# Nanobody contacts on the helical surface of ribonuclease VapC

A protein surface that mixes exposed nonpolar groups with charged side chains is awkward to bind. A partner must cover the former without stranding the latter away from water or hydrogen bonds. This was the problem posed by a largely helical site on ribonuclease VapC from Cyanophyceae, approached here with a 119-residue nanobody. Every structure was computed, and every effect described reflects a prediction of interface quality rather than a measurement.

Target sequence: MSYLLDTNILTAILKKNEQITNKLEEVDFIGQEVFISRIAYYESKRGLIYANATRQLSELNEVCTNYKILFLDNLEIFERACEIHLDLKRRGNRLEDADILIAATAIAHGLILVSHDSDMQRVPGISLEDWLQTES

Starting nanobody sequence: QVQLQESGGGLVQAGGSLRLSCAASGIPLSKYFAAWYRQTPGKQRERIAIIALLGIIEYVDSVKGRFTISRDDAKNTMYLQMNSLIPEDTAVYYCNLFRRGIFINEDFWGRGTQVTVSS

Structure prediction before any mutation:
Amino acid sequence: MSYLLDTNILTAILKKNEQITNKLEEVDFIGQEVFISRIAYYESKRGLIYANATRQLSELNEVCTNYKILFLDNLEIFERACEIHLDLKRRGNRLEDADILIAATAIAHGLILVSHDSDMQRVPGISLEDWLQTES
Amino acid sequence: QVQLQESGGGLVQAGGSLRLSCAASGIPLSKYFAAWYRQTPGKQRERIAIIALLGIIEYVDSVKGRFTISRDDAKNTMYLQMNSLIPEDTAVYYCNLFRRGIFINEDFWGRGTQVTVSS
């Protein structure tokens, strides 16, 4: 199994959330891969710059050196994003472009998206896990 | 402040059993990866059993089916039940607690306990 981390999971890592950090150490121990989208990096960094969070900006860079980075460099990602956008629009649902591109990255690479955003469940073909769910 | 203390080692005949204990103080054992290592003279220390942070248990092949790792969070103690002992199990046994995350890197060792299996 391999995972792609959404922006809200990166935020939880930077806040030193115990549930997320314990899960990440366990995933690493059993040899499963973890990826970060460059888009999730962008969303996290812009929020930290706005908040003037100097320590967490440095820590974001450290987090990103510990995981493999996925870029928007594959046509399939954009084909999946277009399909997702069309499906959501036809159903009257809404996701921001960044979320659609992150979800499309997960689908195109066959990854499980790790997100606390329940709206991601609306994405057709998504494999989704929530590592912050208190009931699991 | 952190202290790991092994007990339960000793001399046993081949085919016998021992139970090792590792009592932790100064930290909650349940918050760490918990492992048993052993070392024979002239060889490198080897990890033989581990309880991962969220409860996955692994053993090396040479002890599978004979050794059982467990822990008791209420007593802050880890155990190694060693059955069907053979002379090749003769070693100093160490307990180890560790964390290796992005923002946490901790590694604690006990002093070791001798296990000797006579033929």

Residues are numbered sequentially along each chain, not by an antibody scheme. All mutations were in the nanobody, and each design was compared with its parent, the best design up to that point.

In the starting model, nanobody F33 in CDR1 and I50, A52 and E58 in CDR2 surrounded the target's F29. The CDR2 leucines L53 and L54 lay along the target helix bearing N22, K23, E25 and E26. From CDR3, R99 paired with target E25, while I102 and F103 reached toward a second helix around target V63.

## Loop contacts along the target helices

The first design combined K to R at position 31, L to P at position 53 and L to N at position 54. It ranked far worse than the parent and could not be placed reliably on the target. In the parent, K31 formed a salt bridge with target E18, and both leucines hydrogen-bonded through their backbones to target E26. Proline has no backbone NH to donate and asparagine offers little nonpolar surface, so either may have undermined the CDR2 contact.

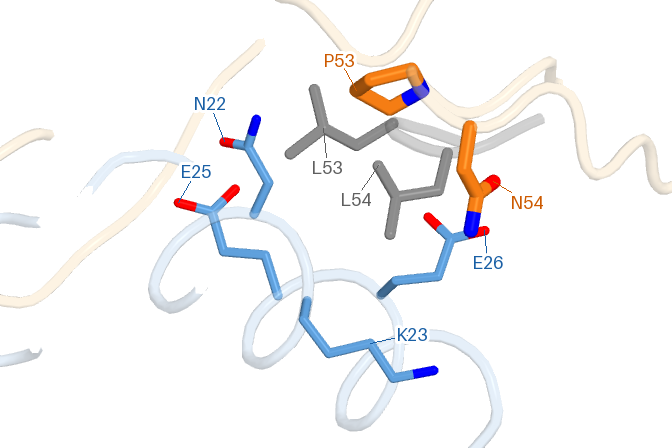
L to P at position 53 and L to N at position 54, overlaid on the parent's pose near target N22, K23, E25 and E26, with old side chains gray, new ones orange and target residues blue. Dashes in these pictures mark polar contacts in a single prediction; the discussion ignores those that don't recur across predictions.

A design with I to L at position 56, I to T at position 102 and F to I at position 103 was strongly disfavored by the calculation. No dependable binding mode emerged. I56 had touched target E26 and I30, I102 had rested against target E62, V63, N66 and Y67, and F103 against target K16, E59 and V63. Smaller side chains at the CDR3 tip plausibly covered this patch less well.

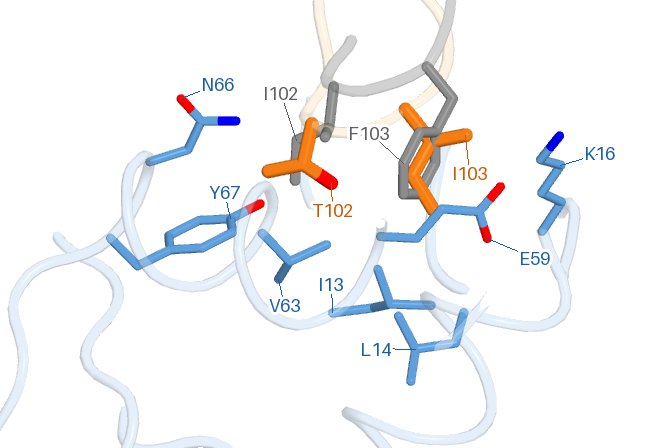
I to T at position 102 and F to I at position 103, near target K16, V63, N66 and Y67.

Pairing I to Y at position 56 with R to T at position 99 was predicted to destabilize the complex greatly. The tyrosine reached target F29 and I30, and nanobody R100 gained a salt bridge with target D28, although A52 and E58 left target F29. The short, neutral threonine only grazed target E25, giving up arginine's salt bridge there and its hydrogen bond to target N22. The new contacts apparently did not make up for these losses.

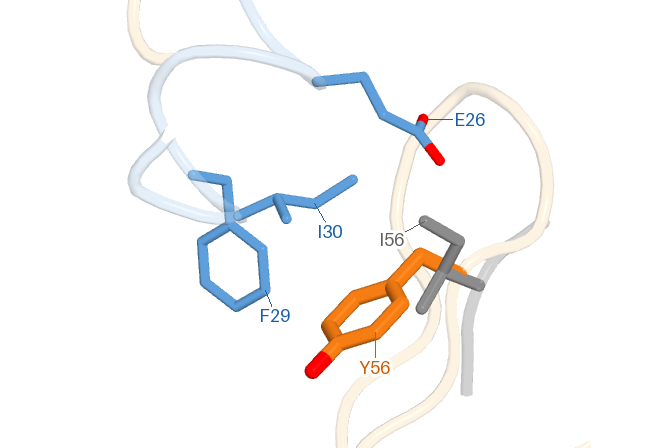
I to Y at position 56, beside target E26, F29 and I30.

## The surroundings of target F29

The next design carried A to L at position 52, R to H at position 100 and N to K at position 105. It scored above the parent and replaced it, with all three mutations carried forward. Where alanine had met only target F29, leucine also covered target E26. H100 made a backbone hydrogen bond to target E25, which the arginine had merely brushed, and position 105 remained off the interface. Nanobody F98 and framework R47 joined the contact with target F29, while I56 drew away from the target and L54 left target N22. Fuller enclosure of the aromatic ring was a likely benefit, though no mutation was tested alone.

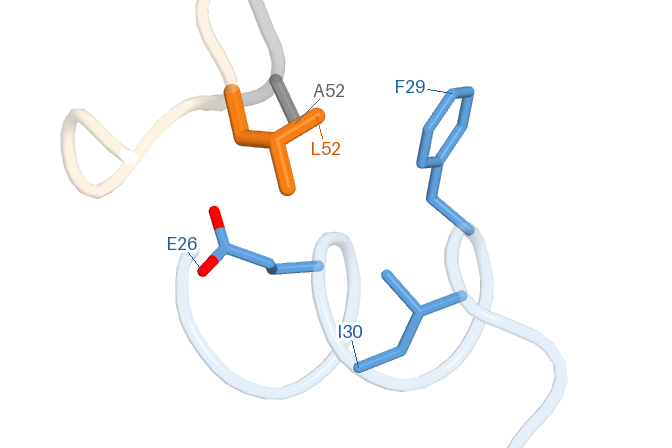
A to L at position 52, beside target E26, F29 and I30.

Introducing L to G at position 52, R to K at position 99 and H to R at position 100 gave a design that scored far below the new parent. K99 preserved the bonds to target N22 and E25, and R100 kept the backbone hydrogen bond. Glycine, however, lost target F29, as did nanobody F98. Although I56 returned to target E26 and I30, the thinner cover over the ring was the most evident cost.

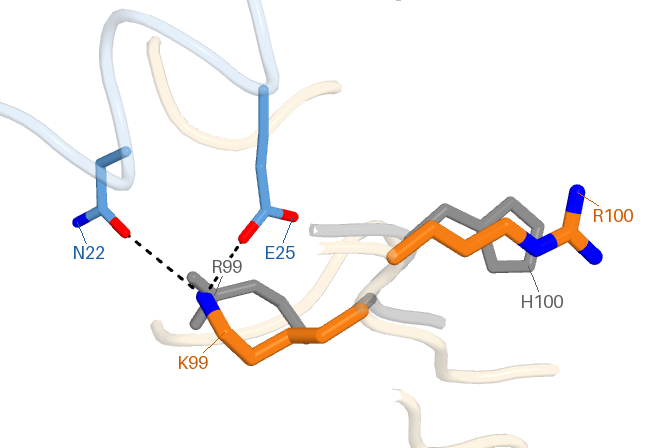
R to K at position 99 and H to R at position 100, near target N22 and E25.

The calculation heavily disfavored F to I at position 98 together with I to V at position 102. Isoleucine did not maintain the phenylalanine's contact with target F29. Valine, one carbon shorter than the residue it replaced, kept target V63, N66 and Y67 but lost E62. Both mutations removed nonpolar surface, and their effects could not be separated.

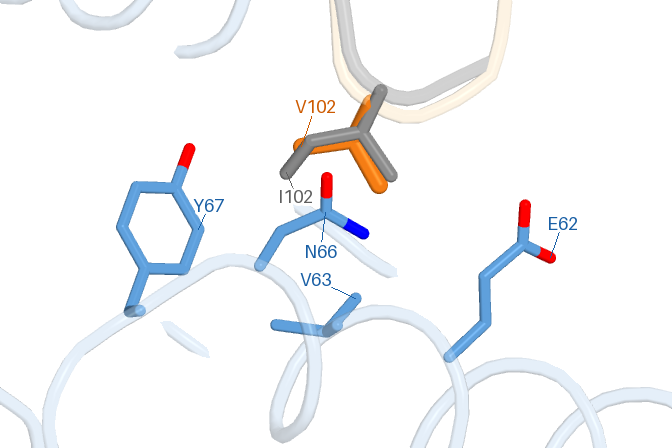
I to V at position 102, against target E62, V63, N66 and Y67.

## CDR2 and the tip of CDR3

With L to R at position 52, L to T at position 54 and F to L at position 103, the design ranked far worse. Its orientation on the target was uncertain. The mutations put a charge where leucine had covered target E26 and F29, shortened the side chain lying along target K23, and removed the ring that contacted target I13, K16, E59 and V63. Any of these could have been responsible.

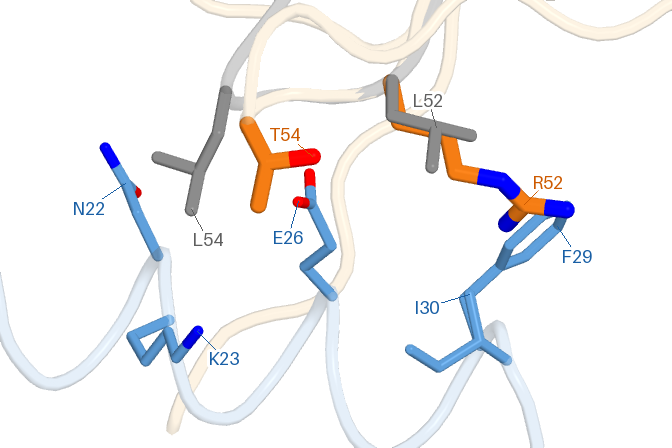
L to R at position 52 and L to T at position 54, overlaid on the parent's pose near target K23, E26 and F29.

G to K at position 101 and F to Y at position 103 were together predicted to be strongly destabilizing, and the model settled on no clear arrangement. The parent's G101 hydrogen-bonded to target E25 through its backbone. Glycine can adopt conformations that other residues find difficult, so lysine may have distorted the loop, while tyrosine brought a hydroxyl into the neighboring contact.

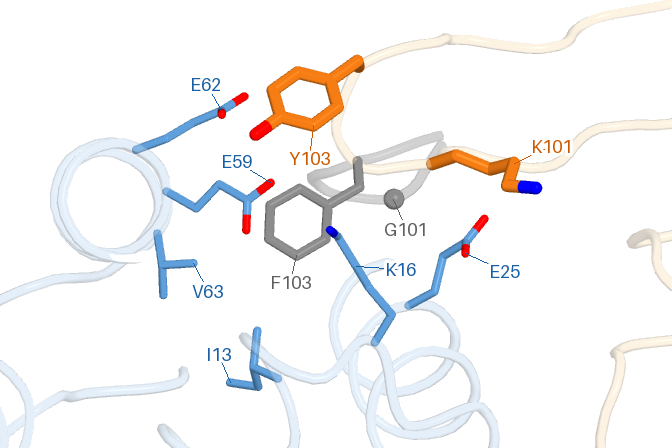
G to K at position 101 and F to Y at position 103, overlaid on the parent's pose near target I13, K16, E25 and V63.

Combining L to I at position 54 with F to Y at position 103 also scored far below the parent. Again the complex was poorly defined. Isoleucine is as nonpolar as leucine but branches next to the backbone, which may have suited the fit against target K23 and E26 less well. The tyrosine remained an equally possible cause.

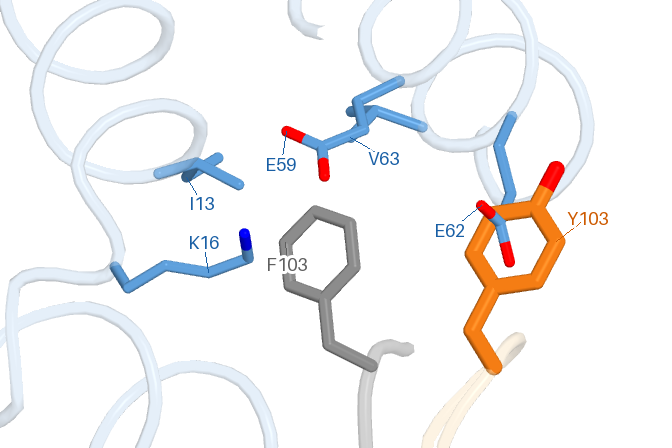
F to Y at position 103, overlaid on the parent's pose near target I13, K16, E59 and V63.

A design bearing L to A at position 52 and L to F at position 53 ranked much worse. Alanine no longer reached target F29, and nanobody R47 lost it too, although E58 regained it. F53 still lay against target N22 and E25, but neither it nor L54 retained a backbone hydrogen bond to target E26. The changed side chains seemed to have shifted CDR2 out of register.

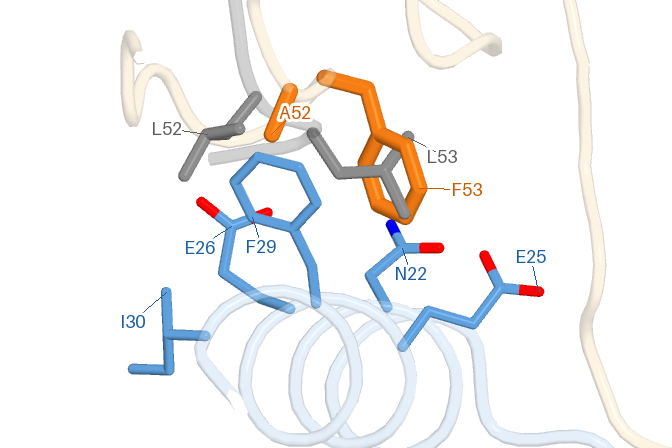
L to A at position 52 and L to F at position 53, near target N22, E25, E26 and F29.

## The rim and center of the interface

Y to H at position 32 in CDR1, combined with I to T at position 56, was favored by the calculation, and both mutations passed into a new parent. Position 32 had no lasting contact with the target before or after, and position 56 only skimmed target E26 in either form. A small polar residue may suit such an exposed edge, but the contacts did not explain the gain.

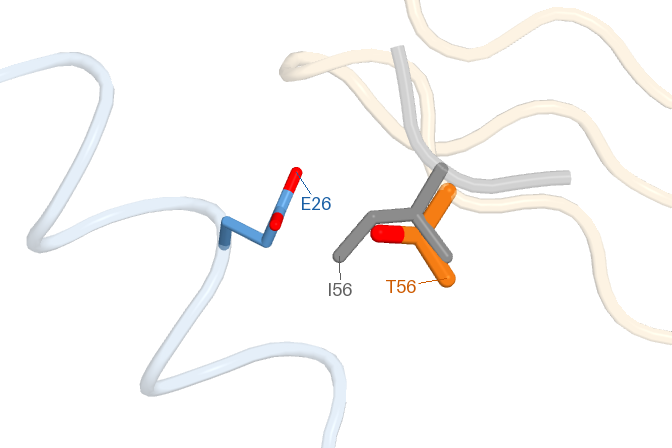
I to T at position 56, near target E26.

The design with L to I at position 52 and I to V at position 102 scored far below this parent. I52 still met target E26 and F29. V102 even added target E62 and V63 to the N66 and Y67 that I102 touched in this parent. However, nanobody L53 lost its backbone hydrogen bond to target E26, perhaps because the branching of I52 disturbed the loop. A wider set of contacts did not mean a better predicted interface.

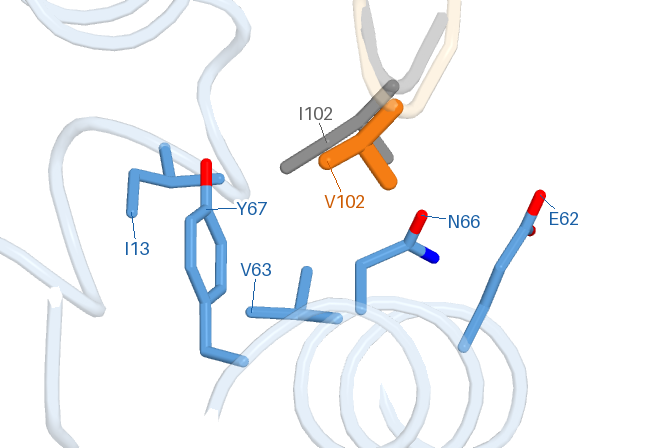
I to V at position 102, near target E62, V63, N66 and Y67.

G to L at position 55 with H to R at position 100 ranked about level with the parent, which was retained. Leucine, like glycine, hardly engaged target E26. Arginine kept the backbone hydrogen bond to target E25 and added contact with target F29. Both positions appeared tolerant, as might be expected where a residue lies at the edge or bonds through its main chain.

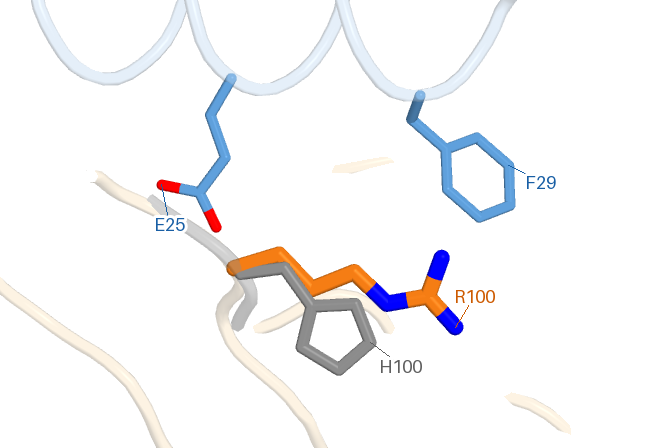
H to R at position 100, beside target E25 and F29.

Three mutations, L to Q at position 53, G to S at position 55 and F to L at position 103, were predicted to destabilize the complex severely. No trustworthy docking arrangement was found. Glutamine made the contact with target N22 and E25 more polar, and leucine replaced the ring lying against target I13 and K16. Since position 55 had accepted leucine, these seemed likelier causes than the serine.

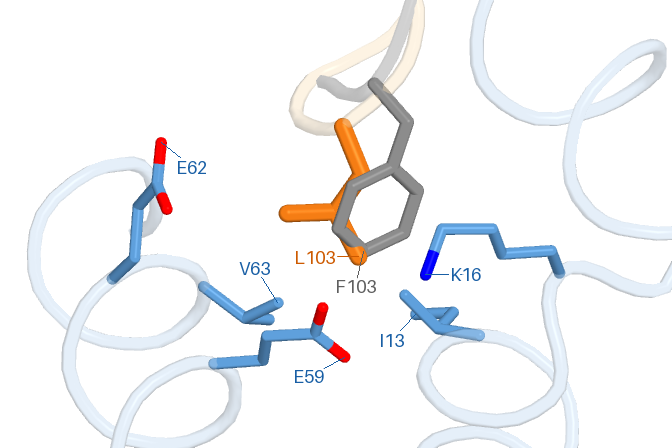
F to L at position 103, near target I13, K16, E59 and V63.

The design carrying F to L at position 33, I to L at position 50 and T to A at position 56 ranked far worse. Both leucines stayed against target F29, but L33 lacked the phenylalanine's reach to target E25, and nanobody G101 lost its backbone hydrogen bond to that glutamate. A56 drifted clear of the target. The ring of F33 may have helped hold CDR3 and target E25 together.

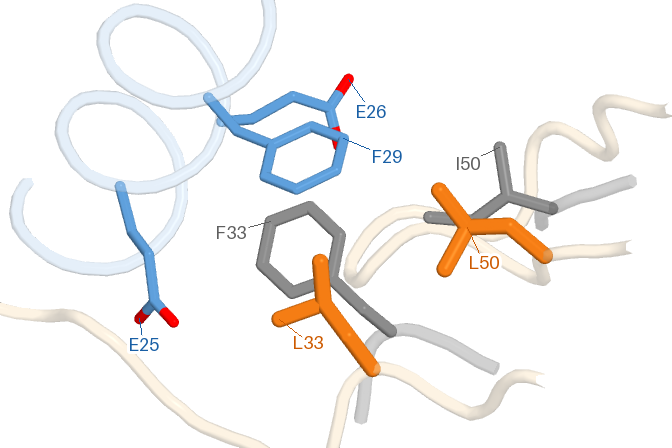
F to L at position 33 and I to L at position 50, around target E25, E26 and F29.

## The patches at target K23 and I13

L to R at position 54 with F to Y at position 103 scored below the parent. R54 kept the contacts with target K23 and E26 and formed a salt bridge with target E135, but it also brought a positive charge close to K23. Y103 hydrogen-bonded to the backbone of target I13 and touched target K16 and T21, giving up the nonpolar contact with I13. Repulsion, or the cost of stripping water from polar groups, may have outweighed the new bonds.

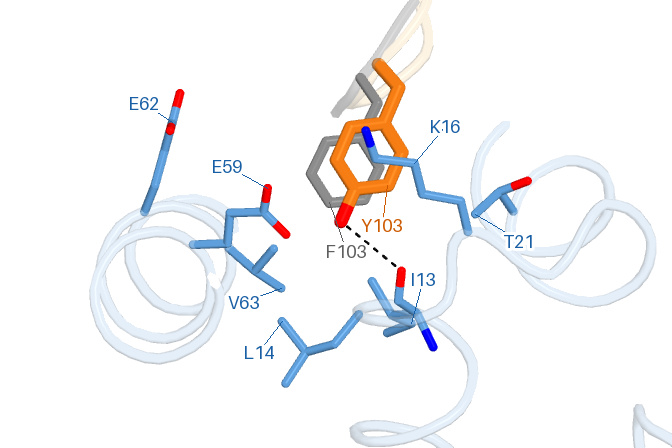
F to Y at position 103, near target I13, K16 and T21.

The calculation disfavored a design with L to F at position 52, L to V at position 54 and F to W at position 103. F52 extended to target I30, and W103 added target E59 and V63 along with a hydrogen bond to the backbone of target I13. The shorter V54 kept target E26 but lost K23. That loss, or crowding by the larger rings, could have accounted for the decline.

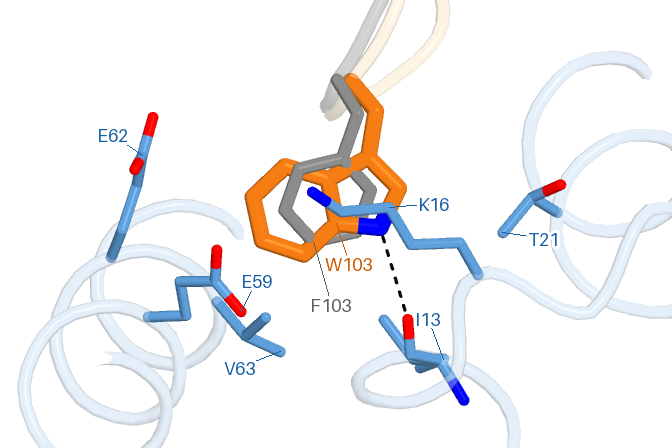
F to W at position 103, near target I13, K16, E59 and V63.

F to G at position 33, L to I at position 52 and L to F at position 54 together ranked far worse, leaving the nanobody's placement unresolved. Glycine removed the entire side chain that had spanned target E25 and F29, while the other mutations reshaped the surface facing target E26. An opening beside target F29 was a plausible cause, though it was not isolated.

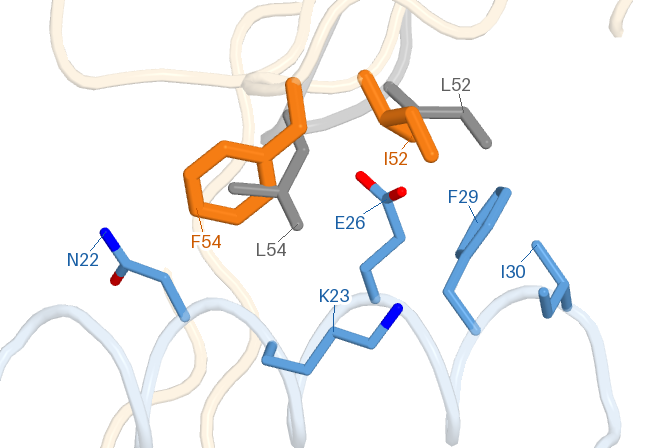
L to I at position 52 and L to F at position 54, overlaid on the parent's pose near target K23, E26 and F29.

## What the target asks of a binder

The best design overall carried Y to H at position 32, A to L at position 52, I to T at position 56, R to H at position 100 and N to K at position 105. It ranked far better than the starting nanobody, and its interface was predicted with confidence.

Final nanobody sequence: QVQLQESGGGLVQAGGSLRLSCAASGIPLSKHFAAWYRQTPGKQRERIAIILLLGTIEYVDSVKGRFTISRDDAKNTMYLQMNSLIPEDTAVYYCNLFRHGIFIKEDFWGRGTQVTVSS

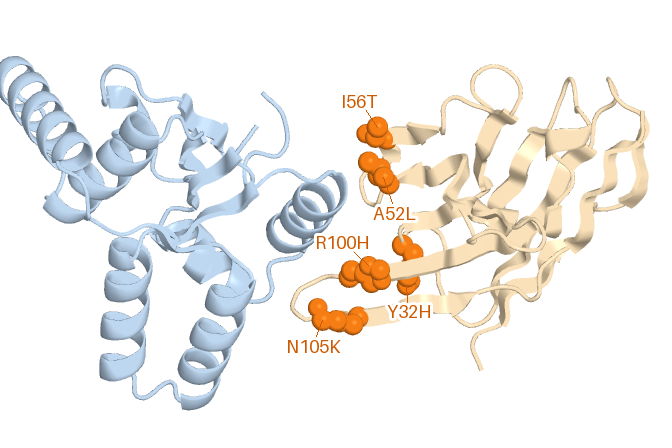
The whole final complex, with the target pale blue, the nanobody pale orange and side chains that differ from the start as orange spheres.

Because mutations were always combined, preferences at single positions remained inferences. The predictions favored enclosing target F29 with nanobody F33, I50, L52 and F98, supported by framework R47. Leucine fared best at position 52, where designs with smaller, differently branched, aromatic or charged residues all ranked lower.

The target's glutamates were best met largely by the nanobody backbone: L53 and L54 bonded to target E26, and H100 and G101 to target E25. The calculation favored leucines at 53 and 54, glycine at 101, and a long, positive arginine at 99 to bridge target N22 and E25. At the CDR3 tip it preferred I102 against target N66 and Y67, and F103 against target I13 and K16. Positions 55 and 100 appeared to leave room for variation, and position 56 accepted a small polar residue.

The predictions argued against thinning the cover over target F29, disturbing the backbone hydrogen bonds to its neighboring glutamates, placing positive charge beside target K23, or trading the fitted nonpolar side chains for shorter or more polar ones.